Client: The target is a MAM domain-containing protein from a Calditrichota bacterium: MLFNSFESARDTTNWYWTGTHSFSSDVPPGGGGQALEVSGGNIFPIGTFITQPLRYGGYFTLQCWGKIRGNGGYVELATISDHEVSDAIQAEIIEPQWQFVRASDTLYCPPNKSLMLTLQAGMVRDGQILVDLIEIKKIASAGNPPPERRRLSKK

The starting minibinder is: MKKEYEELAELLSEIAYRILEEIEKKSGSSDKRKRFRKKRRFLRRIRFKYFKFYRGLLKEIFSKR

Predicted complex (target, then binder):
């Protein structure tokens, strides 16, 4: 399980940043003293965190709290290797009030691939979002997929 | 080298922005979430296509730490 409450400057030092990031005292319920605010960016993510290769892989979920102050965005969790992204899931951040958001799908990460967590705002311009309490949970081993891998759609 | 990557990122961003404006104009839906998802799918496709370039940028920056 990976969890980031953004309560320390160290929580962002292992990230790659191409846009603006700062701490804000505007927090969701249970968010502690500060949340992460990101803005700017380009076609690539504003912030990026990449794990070491996961020896055993697994199935992962993604959730966080988010709100917009500008154009919306998302938090994305992807499975990567040196050459490609094999799959990704997203938690959408499109509401002006703090909302708890969860990716609708589960992400499969094969053995020896990495997870890449990214922050995207504004679709390439005028993006500004706040995020807090980002959580990545391993819910199953690579050889034992979760039983609820069904597409849920609402008509 | 870093400047070269940044210049490519800016160029791709300008192109993507123009396409995203066209997607928004041609959308037949007033549903905010549907319009957002359509734009997100387009961006995901571009980012996956240029992932090797992006990965190289990150490796170059981290290797100088």
């Amino acid at each position: 399980m990976l969890f980031n409450s953004f309560e320390s400057a160290r929580d962002t030092t292992n990230w790659y940043w191409t846009g603006t990031h700062s701490f804000s005292s505007d927090v969701p319920p249970g968010g502690g003293g500060q949340a992460l605010e990101v803005s700017g960016g380009n076609i690539f993510p504003i912030g990026t965190f990449i794990t070491q290769p996961l020896r055993y892989g697994g199935y992962f979920t993604l959730q966080c709290w988010g709100k917009i102050r500008g154009n919306g965005g998302y938090v994305e969790l992807a499975t990567i290797s040196d050459h490609e992204v094999s799959d990704a899931i997203q938690a959408e951040i499109i509401e002006p009030q703090w909302q708890f958001v969860r990716a609708s799908d589960t992400l499969y990460c094969p053995p020896n691939k990495s997870l890449m967590l990214t922050l995207q705002a504004g679709m390439v311009r005028d993006g500004q979002i706040l995020v807090d309490l980002i959580e990545i949970k391993k819910i199953a081993s690579a050889g034992n997929p979760p039983p609820e891998r069904r597409r849920l759609s609402k008509k | 080298m870093k400047k070269e990557y940044e210049e490519l990122a800016e160029l791709l961003s300008e192109i993507a922005y123009r396409i995203l404006e066209e997607i928004e104009k041609k959308s037949g839906s007033s549903d905010k979430r549907k319009r957002f998802r359509k734009k997100r799918r387009f961006l995901r496709r571009i980012r996956f296509k240029y992932f090797k370039f992006y990965r190289g940028l990150l490796k170059e920056i981290f290797s100088k730490r």

Where do they meet?

Consultant: Two binder helices lie across the target's strands and loops, meeting hydrophobic residues such as Ile43, Phe44 and Met123, and charged ones such as Glu76, Glu92 and Arg125. Every structure and binding effect here is computed, not measured.

Client: Each design changes the parent, the best binder so far. Ser13, in the first helix, rests against target Asn42 and hydrogen-bonds to the target's Ile43 backbone. True or false: serine 13 to phenylalanine is predicted to favor binding.

Consultant: False; it is predicted to disfavor binding strongly, and no reliable pose emerges. The ring cannot make that hydrogen bond and is probably too bulky so near the target's loop.

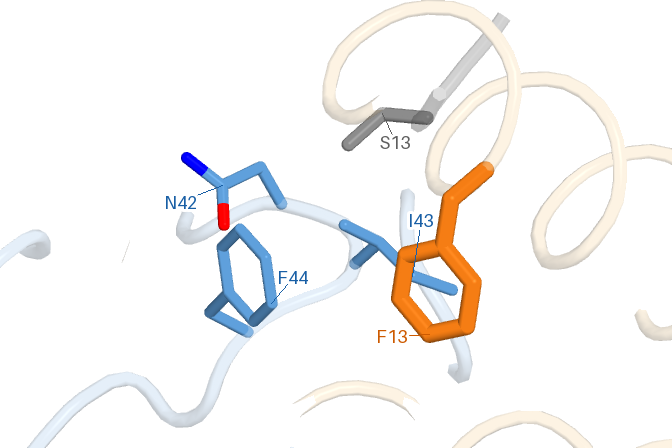
Serine 13 to phenylalanine, overlaid on the parent's pose near target Asn42, Ile43 and Phe44, with the old side chain gray, the new orange and the target blue. Dashes in these pictures mark polar contacts in a single prediction; some don't hold up in repeat predictions, and the text doesn't count them.

Client: In the second helix, Lys39 lies against target Met123, and Arg47 forms a salt bridge with target Glu76. What is the expected affinity change for lysine 39 to methionine with arginine 47 to tyrosine?

Consultant: A decrease, with no dependable pose. Removing two positive charges may hurt beside this acidic surface, but their effects cannot be separated.

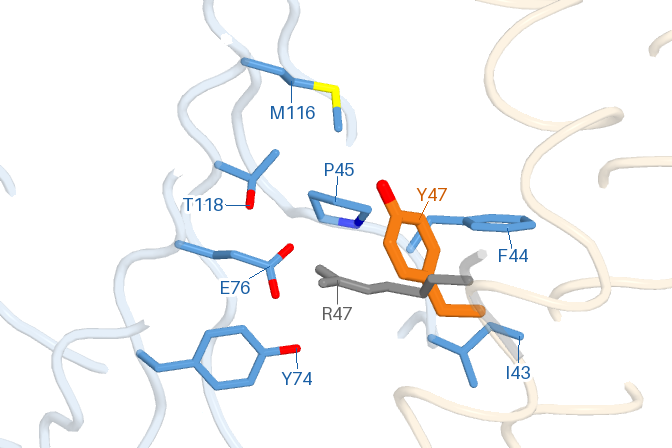
Arginine 47 to tyrosine near target Phe44, Pro45 and Glu76.

Client: Try arginine 47 to tyrosine with arginine 40 to lysine and tyrosine 54 to phenylalanine. Arg40 touches target Tyr74 and Gln90 and pairs with Glu92; Tyr54 touches target Phe44 and Pro45 and hydrogen-bonds to Thr48. Is predicted binding gained or reduced?

Consultant: Gained, and this becomes the parent. Lys40 keeps the salt bridge and hydrogen-bonds to target Gln90. Tyr47 and Phe54 both sit against target Phe44 and Pro45, while binder Arg44 takes over target Glu76. Adding aromatic packing while preserving the charge pairs may explain it, though no single change can claim the credit.

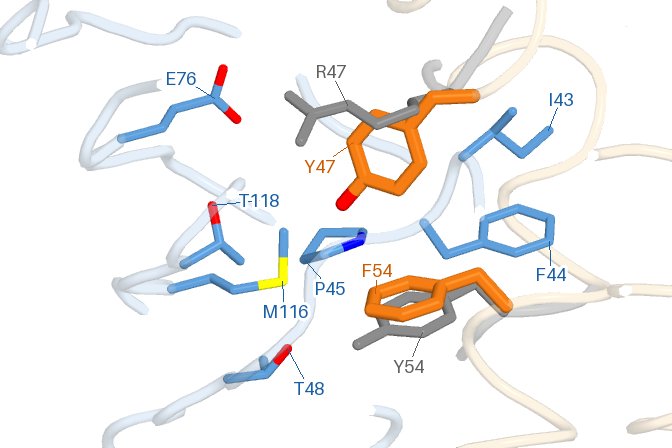
Arginine 47 to tyrosine and tyrosine 54 to phenylalanine near target Phe44, Pro45, Thr48 and Glu76.

Client: Binder Leu43 leans on target Met123. What would you expect from leucine 43 to glutamine?

Consultant: Expect much stronger binding, and the change is kept. Gln43 still touches target Met123, adds Gly122, and hydrogen-bonds to the target's Tyr74, Gln120 and Ile43 backbone. Its amide probably satisfies polar groups that leucine cannot. The first helix gains contacts too, including a salt bridge from binder Glu21 to target Arg125.

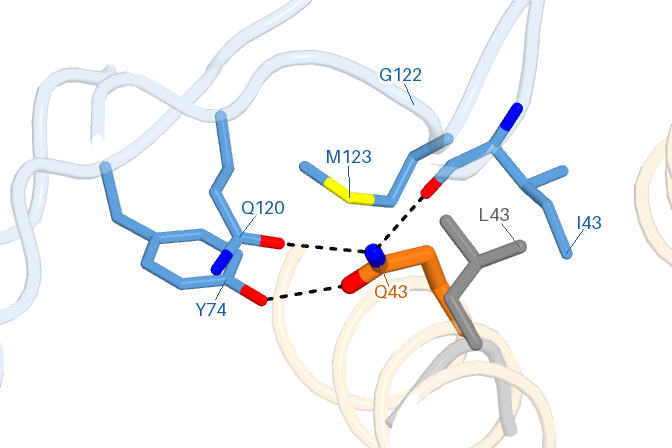
Leucine 43 to glutamine among target Ile43, Tyr74, Gln120 and Met123.

Client: Ala16 touches target Ile43, and Lys52 touches target His83. True or false: alanine 16 to aspartate with lysine 52 to asparagine should favor binding in the model.

Consultant: False; predicted binding falls sharply. Asp16 still meets target Ile43, while Asn52 has no lasting partner. A carboxylate against a hydrophobic side chain is a plausible cost, though either change could contribute.

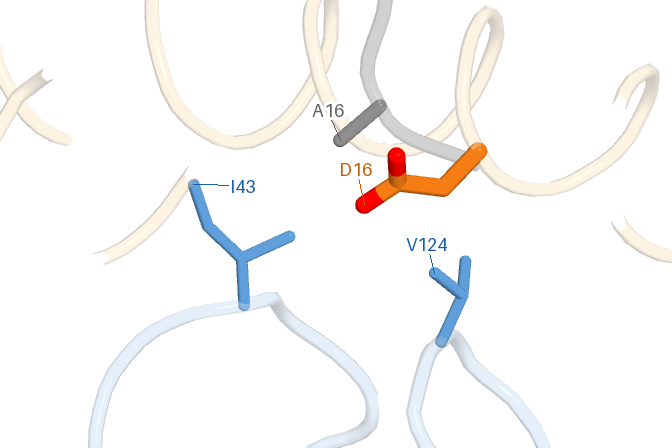
Alanine 16 to aspartate beside target Ile43 and Val124.

Client: Tyr17 lies against target Asn42, Ile43, Val124 and Arg125, hydrogen-bonding to the backbones of Asn42 and Val124. What is the expected affinity change for tyrosine 17 to asparagine?

Consultant: A large decrease. Asn17 makes backbone hydrogen bonds to target Gly41 and Val124, but no longer packs against Asn42 or Ile43. Those bonds apparently cannot replace the ring's broad surface.

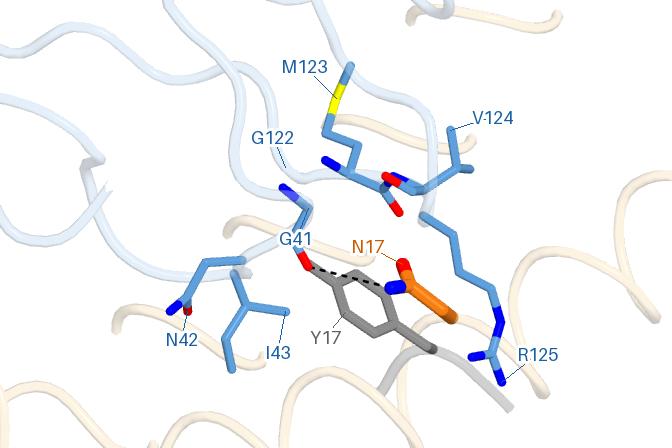
Tyrosine 17 to asparagine near target Gly41, Asn42, Ile43, Val124 and Arg125.

Client: Now take tyrosine 17 to phenylalanine, with phenylalanine 62 to glutamate. Phe62 rests on target Tyr16. Is modelled binding gained or reduced?

Consultant: Gained, so both carry forward. Phe17 keeps the ring's packing and adds target Gly41 and Gly122. Glu62 touches and hydrogen-bonds to target Tyr16, which binder Arg65 now reaches too. Either change may drive the gain, but position 17 seems to need the ring more than the hydroxyl.

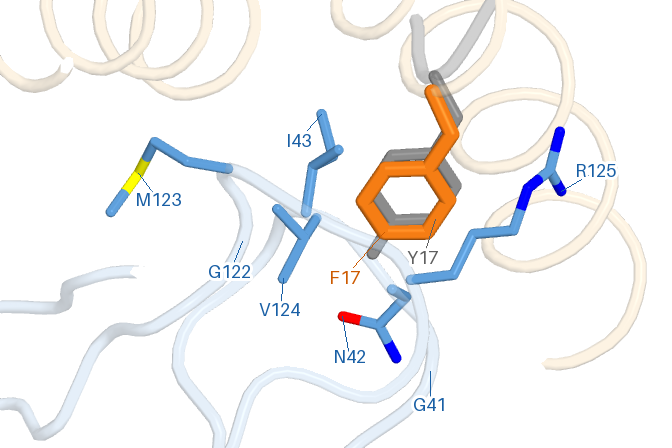
Tyrosine 17 to phenylalanine near target Gly41, Asn42, Ile43, Gly122, Val124 and Arg125.

Client: Tyr50 sits against target Phe44. What would you expect from tyrosine 50 to aspartate?

Consultant: Expect much weaker binding; the model finds no convincing pose. This probably removes part of the aromatic cover around target Phe44 and puts a charge in its place.

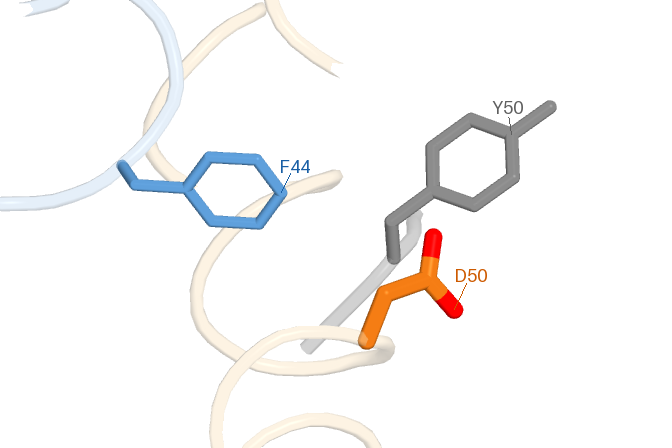
Tyrosine 50 to aspartate beside target Phe44, overlaid on the parent's pose.

Client: Arg55 hydrogen-bonds to the backbones of target Ser81 and Asp82, and Leu57 touches target Thr18. True or false: arginine 55 to phenylalanine with leucine 57 to histidine is predicted to favor binding.

Consultant: False; predicted binding is essentially unaffected, and the parent stays. Phe55 settles against target Ile50, Ile80 and His83, while His57 only grazes Thr18. The new packing may offset the lost hydrogen bonds.

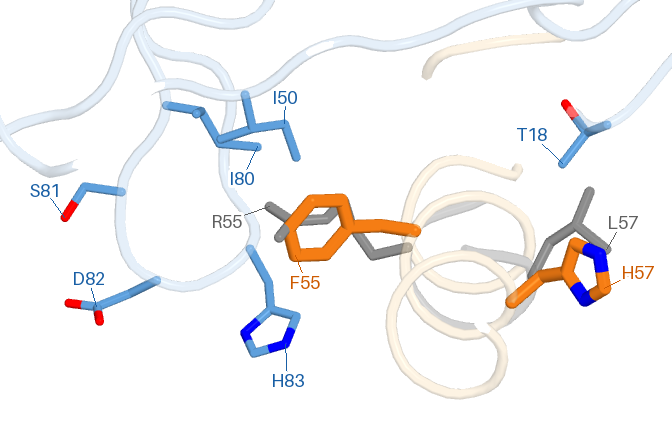
Arginine 55 to phenylalanine and leucine 57 to histidine near target Thr18, Ile50, Ile80, Asp82 and His83.

Client: Combine arginine 55 to phenylalanine with methionine 1 to glycine and leucine 12 to isoleucine. Met1 has no stable target contact, and Leu12 touches target Phe44. What is the expected affinity change?

Consultant: None to speak of, so none is kept. Gly1 finds no partner, Ile12 keeps target Phe44, and Phe55 packs as before. Position 55 seems to accept either polar or hydrophobic contacts.

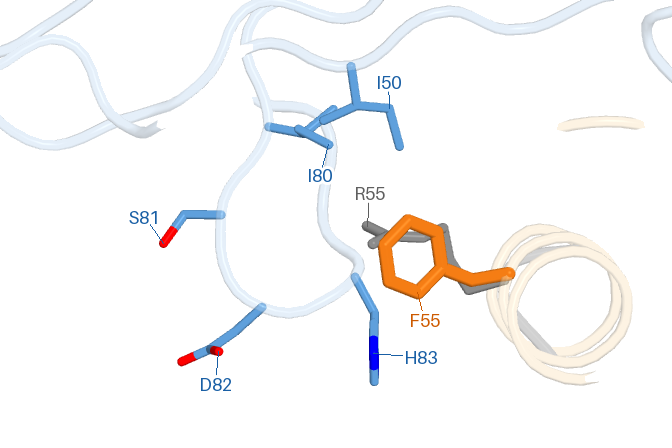
Arginine 55 to phenylalanine near target Ile50, Ile80, Ser81, Asp82 and His83.

Client: Phe48 touches target Val85. Is predicted binding gained or reduced with phenylalanine 48 to arginine?

Consultant: Neither; it is about level, and the parent stands. Arg48 also touches target Val85, so its long aliphatic stem may be enough there.

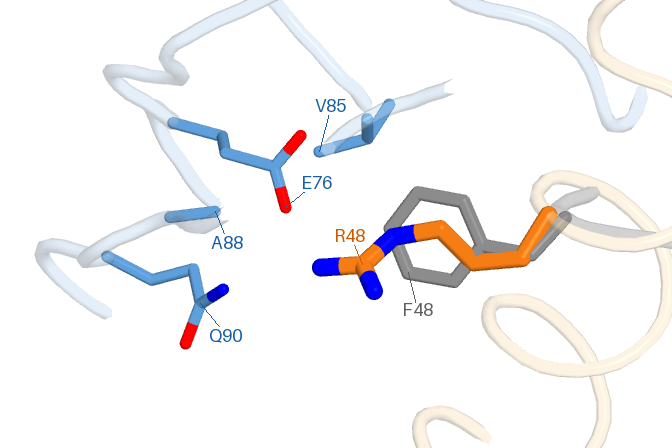
Phenylalanine 48 to arginine near target Glu76, Val85 and Gln90.

Client: Glu14 pairs with target Arg125, and Ile61 touches target Tyr16. Binder Arg44 pairs with target Glu76, and both touches and hydrogen-bonds to target Tyr74. What would you expect from glutamate 14 to aspartate, arginine 44 to leucine and isoleucine 61 to methionine?

Consultant: Expect far weaker binding, with no trustworthy pose. Leucine can make neither of arginine's polar interactions, which makes it a suspect, but the shorter acid or the methionine could also matter.

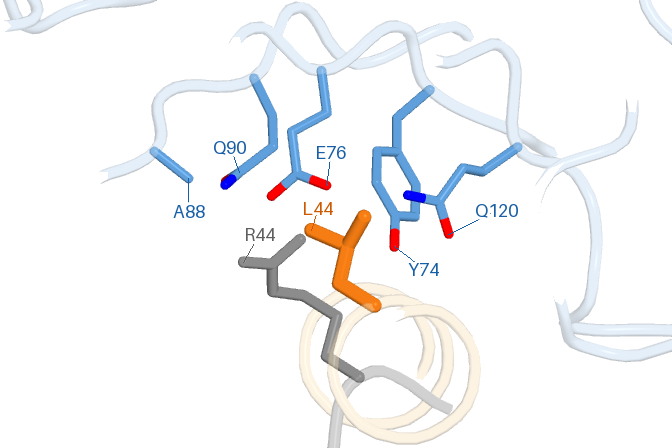
Arginine 44 to leucine near target Tyr74 and Glu76, overlaid on the parent's pose.

Client: Ser13 still meets target Asn42 and the Ile43 backbone, while Lys59 just brushes target His83. True or false: serine 13 to asparagine with lysine 59 to leucine should favor binding in the model.

Consultant: False; predicted binding hardly moves, and neither is adopted. Asn13 hydrogen-bonds to the backbones of target Gly41 and Ile43, and Leu59 makes no persistent contact. A compact hydrogen-bond donor appears to suit position 13.

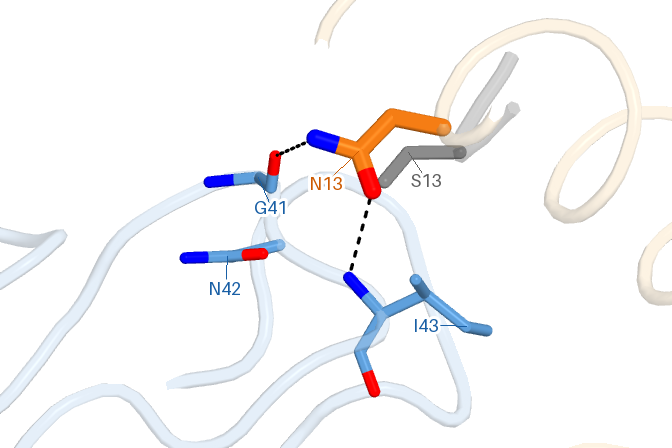
Serine 13 to asparagine beside target Gly41, Asn42 and Ile43.

Client: Consider glutamate 14 to glutamine, phenylalanine 36 to tyrosine and phenylalanine 51 to tyrosine. Glu14 has its bridge to target Arg125. Phe36 covers target Gly72, Gly73, Glu92, Ile94 and Met123; Phe51 covers target His83, Glu84, Val85 and Met116. What is the expected affinity change?

Consultant: A large decrease, without a credible pose. Glutamine gives up the charge pair, and the added hydroxyls may crowd snug sites. Which matters most is unresolved.

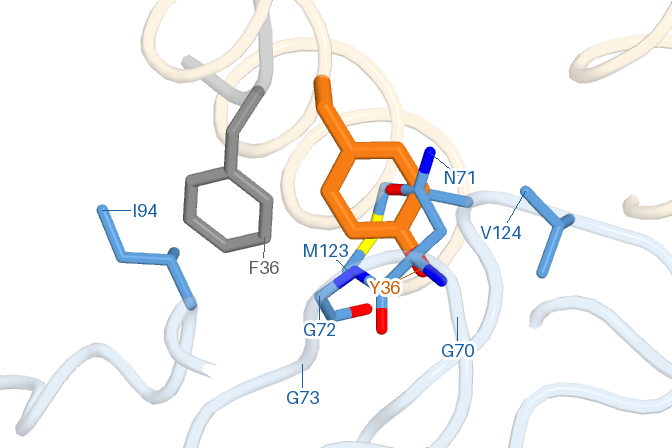
Phenylalanine 36 to tyrosine near target Gly72, Gly73, Ile94 and Met123, overlaid on the parent's pose.

Client: Arg65, at the binder's tail, touches target Tyr16 and hydrogen-bonds to the target's Trp15 backbone. Is modelled binding gained or reduced with arginine 65 to phenylalanine?

Consultant: Greatly reduced. Phe65 reaches target Trp15, Tyr16, Phe49 and Ile50, and its backbone hydrogen-bonds to target Gln52. Elsewhere, binder Leu12 loses target Phe44, and binder Gln43 and Arg44 stop packing against target Tyr74. Accommodating the ring may shift the binder at the expense of its central contacts.

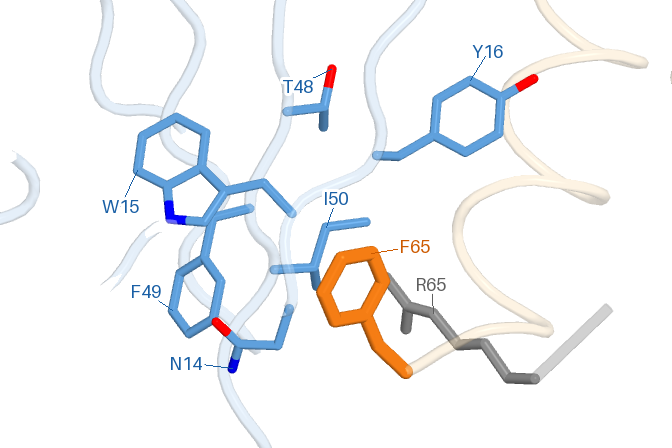
Arginine 65 to phenylalanine near target Trp15, Tyr16, Phe49 and Ile50, with the parent overlaid on the new pose.

Client: Lys32 pairs with target Glu95, and Ile46 rests on target Ile43. What would you expect from lysine 32 to isoleucine with isoleucine 46 to aspartate?

Consultant: Expect much weaker binding, with the pose left uncertain. One change removes a salt bridge and the other brings charge to a hydrophobic contact; either could be responsible.

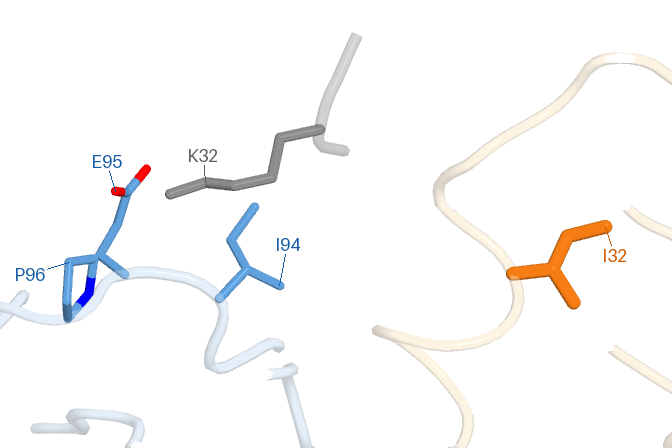
Lysine 32 to isoleucine near target Ile94, Glu95 and Pro96, overlaid on the parent's pose.

Client: Ser13 and Arg55 hydrogen-bond to the target's backbone, and Lys32 bridges to target Glu95. True or false: serine 13 to alanine, lysine 32 to histidine and arginine 55 to lysine are together predicted to favor binding.

Consultant: False; predicted binding drops steeply, and no firm pose appears. Alanine lacks the hydroxyl, and histidine is mostly uncharged. Those seem likelier causes, since position 55 tolerates phenylalanine, but none is isolated.

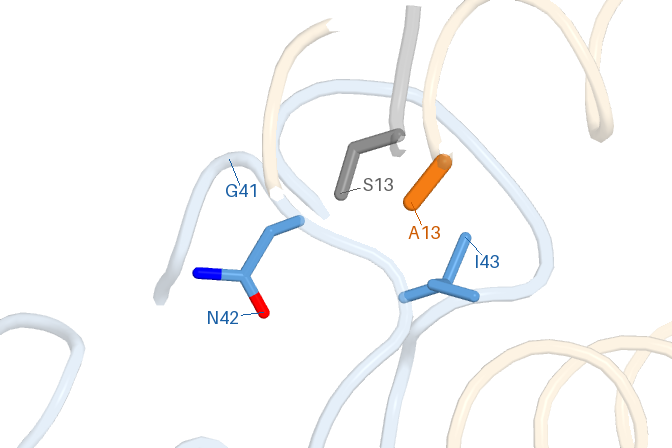
Serine 13 to alanine beside target Gly41, Asn42 and Ile43, overlaid on the parent's pose.

Client: Leu12 touches target Phe44, and Tyr47 lies against target Phe44, Pro45 and Gln120. What is the expected affinity change for leucine 12 to isoleucine with tyrosine 47 to serine?

Consultant: A large decrease. Ile12 holds its contact, but Ser47 only skims target Ile43, Phe44 and Pro45. Because Ile12 appears in an earlier neutral design, losing the ring is the likelier cause.

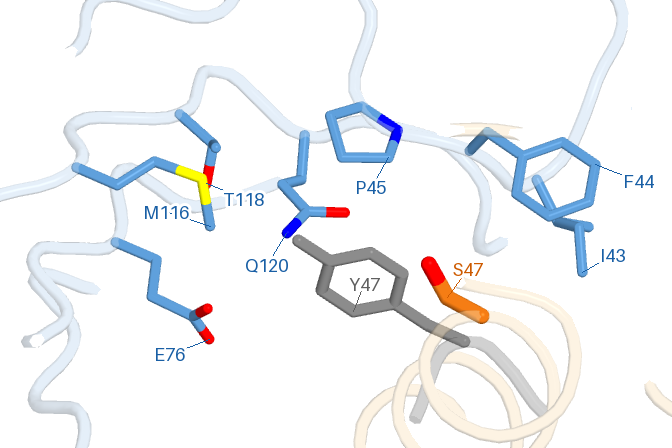
Tyrosine 47 to serine near target Ile43, Phe44, Pro45 and Gln120.

Client: Which design is best overall?

Consultant: The one carrying Phe17, Lys40, Gln43, Tyr47, Phe54 and Glu62. It has a confidently modelled interface and is predicted to bind far better than the start: MKKEYEELAELLSEIAFRILEEIEKKSGSSDKRKRFRKKKRFQRRIYFKYFKFFRGLLKEIESKR

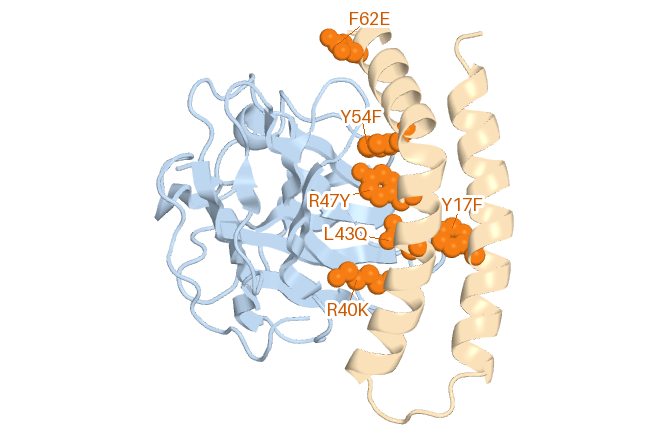
The final complex, with the target pale blue, the binder pale orange and side chains that differ from the start as orange spheres.

Client: What does this target want from a binder?

Consultant: The predictions favor aromatic rings at binder positions 47, 50 and 54 around target Phe44, and at 17 against target Ile43 and Val124. They favor glutamine at 43, the clearest single gain, bonding to target Tyr74, Gln120 and the Ile43 backbone, and a compact donor at 13.

On evidence from combined changes, they also favor positive residues at binder positions 32, 40 and 44 facing target Glu95, Glu92 and Glu76, glutamate at 14 facing target Arg125, and phenylalanine at 36 and 51. At the binder's tail, Glu62 and Arg65 suit target Tyr16, while positions 48 and 55 allow some variety.

The predictions argue against aspartate facing target Ile43 or Phe44, shrinking the binder's rings at 17, 47 or 50, and phenylalanine at 13 or 65.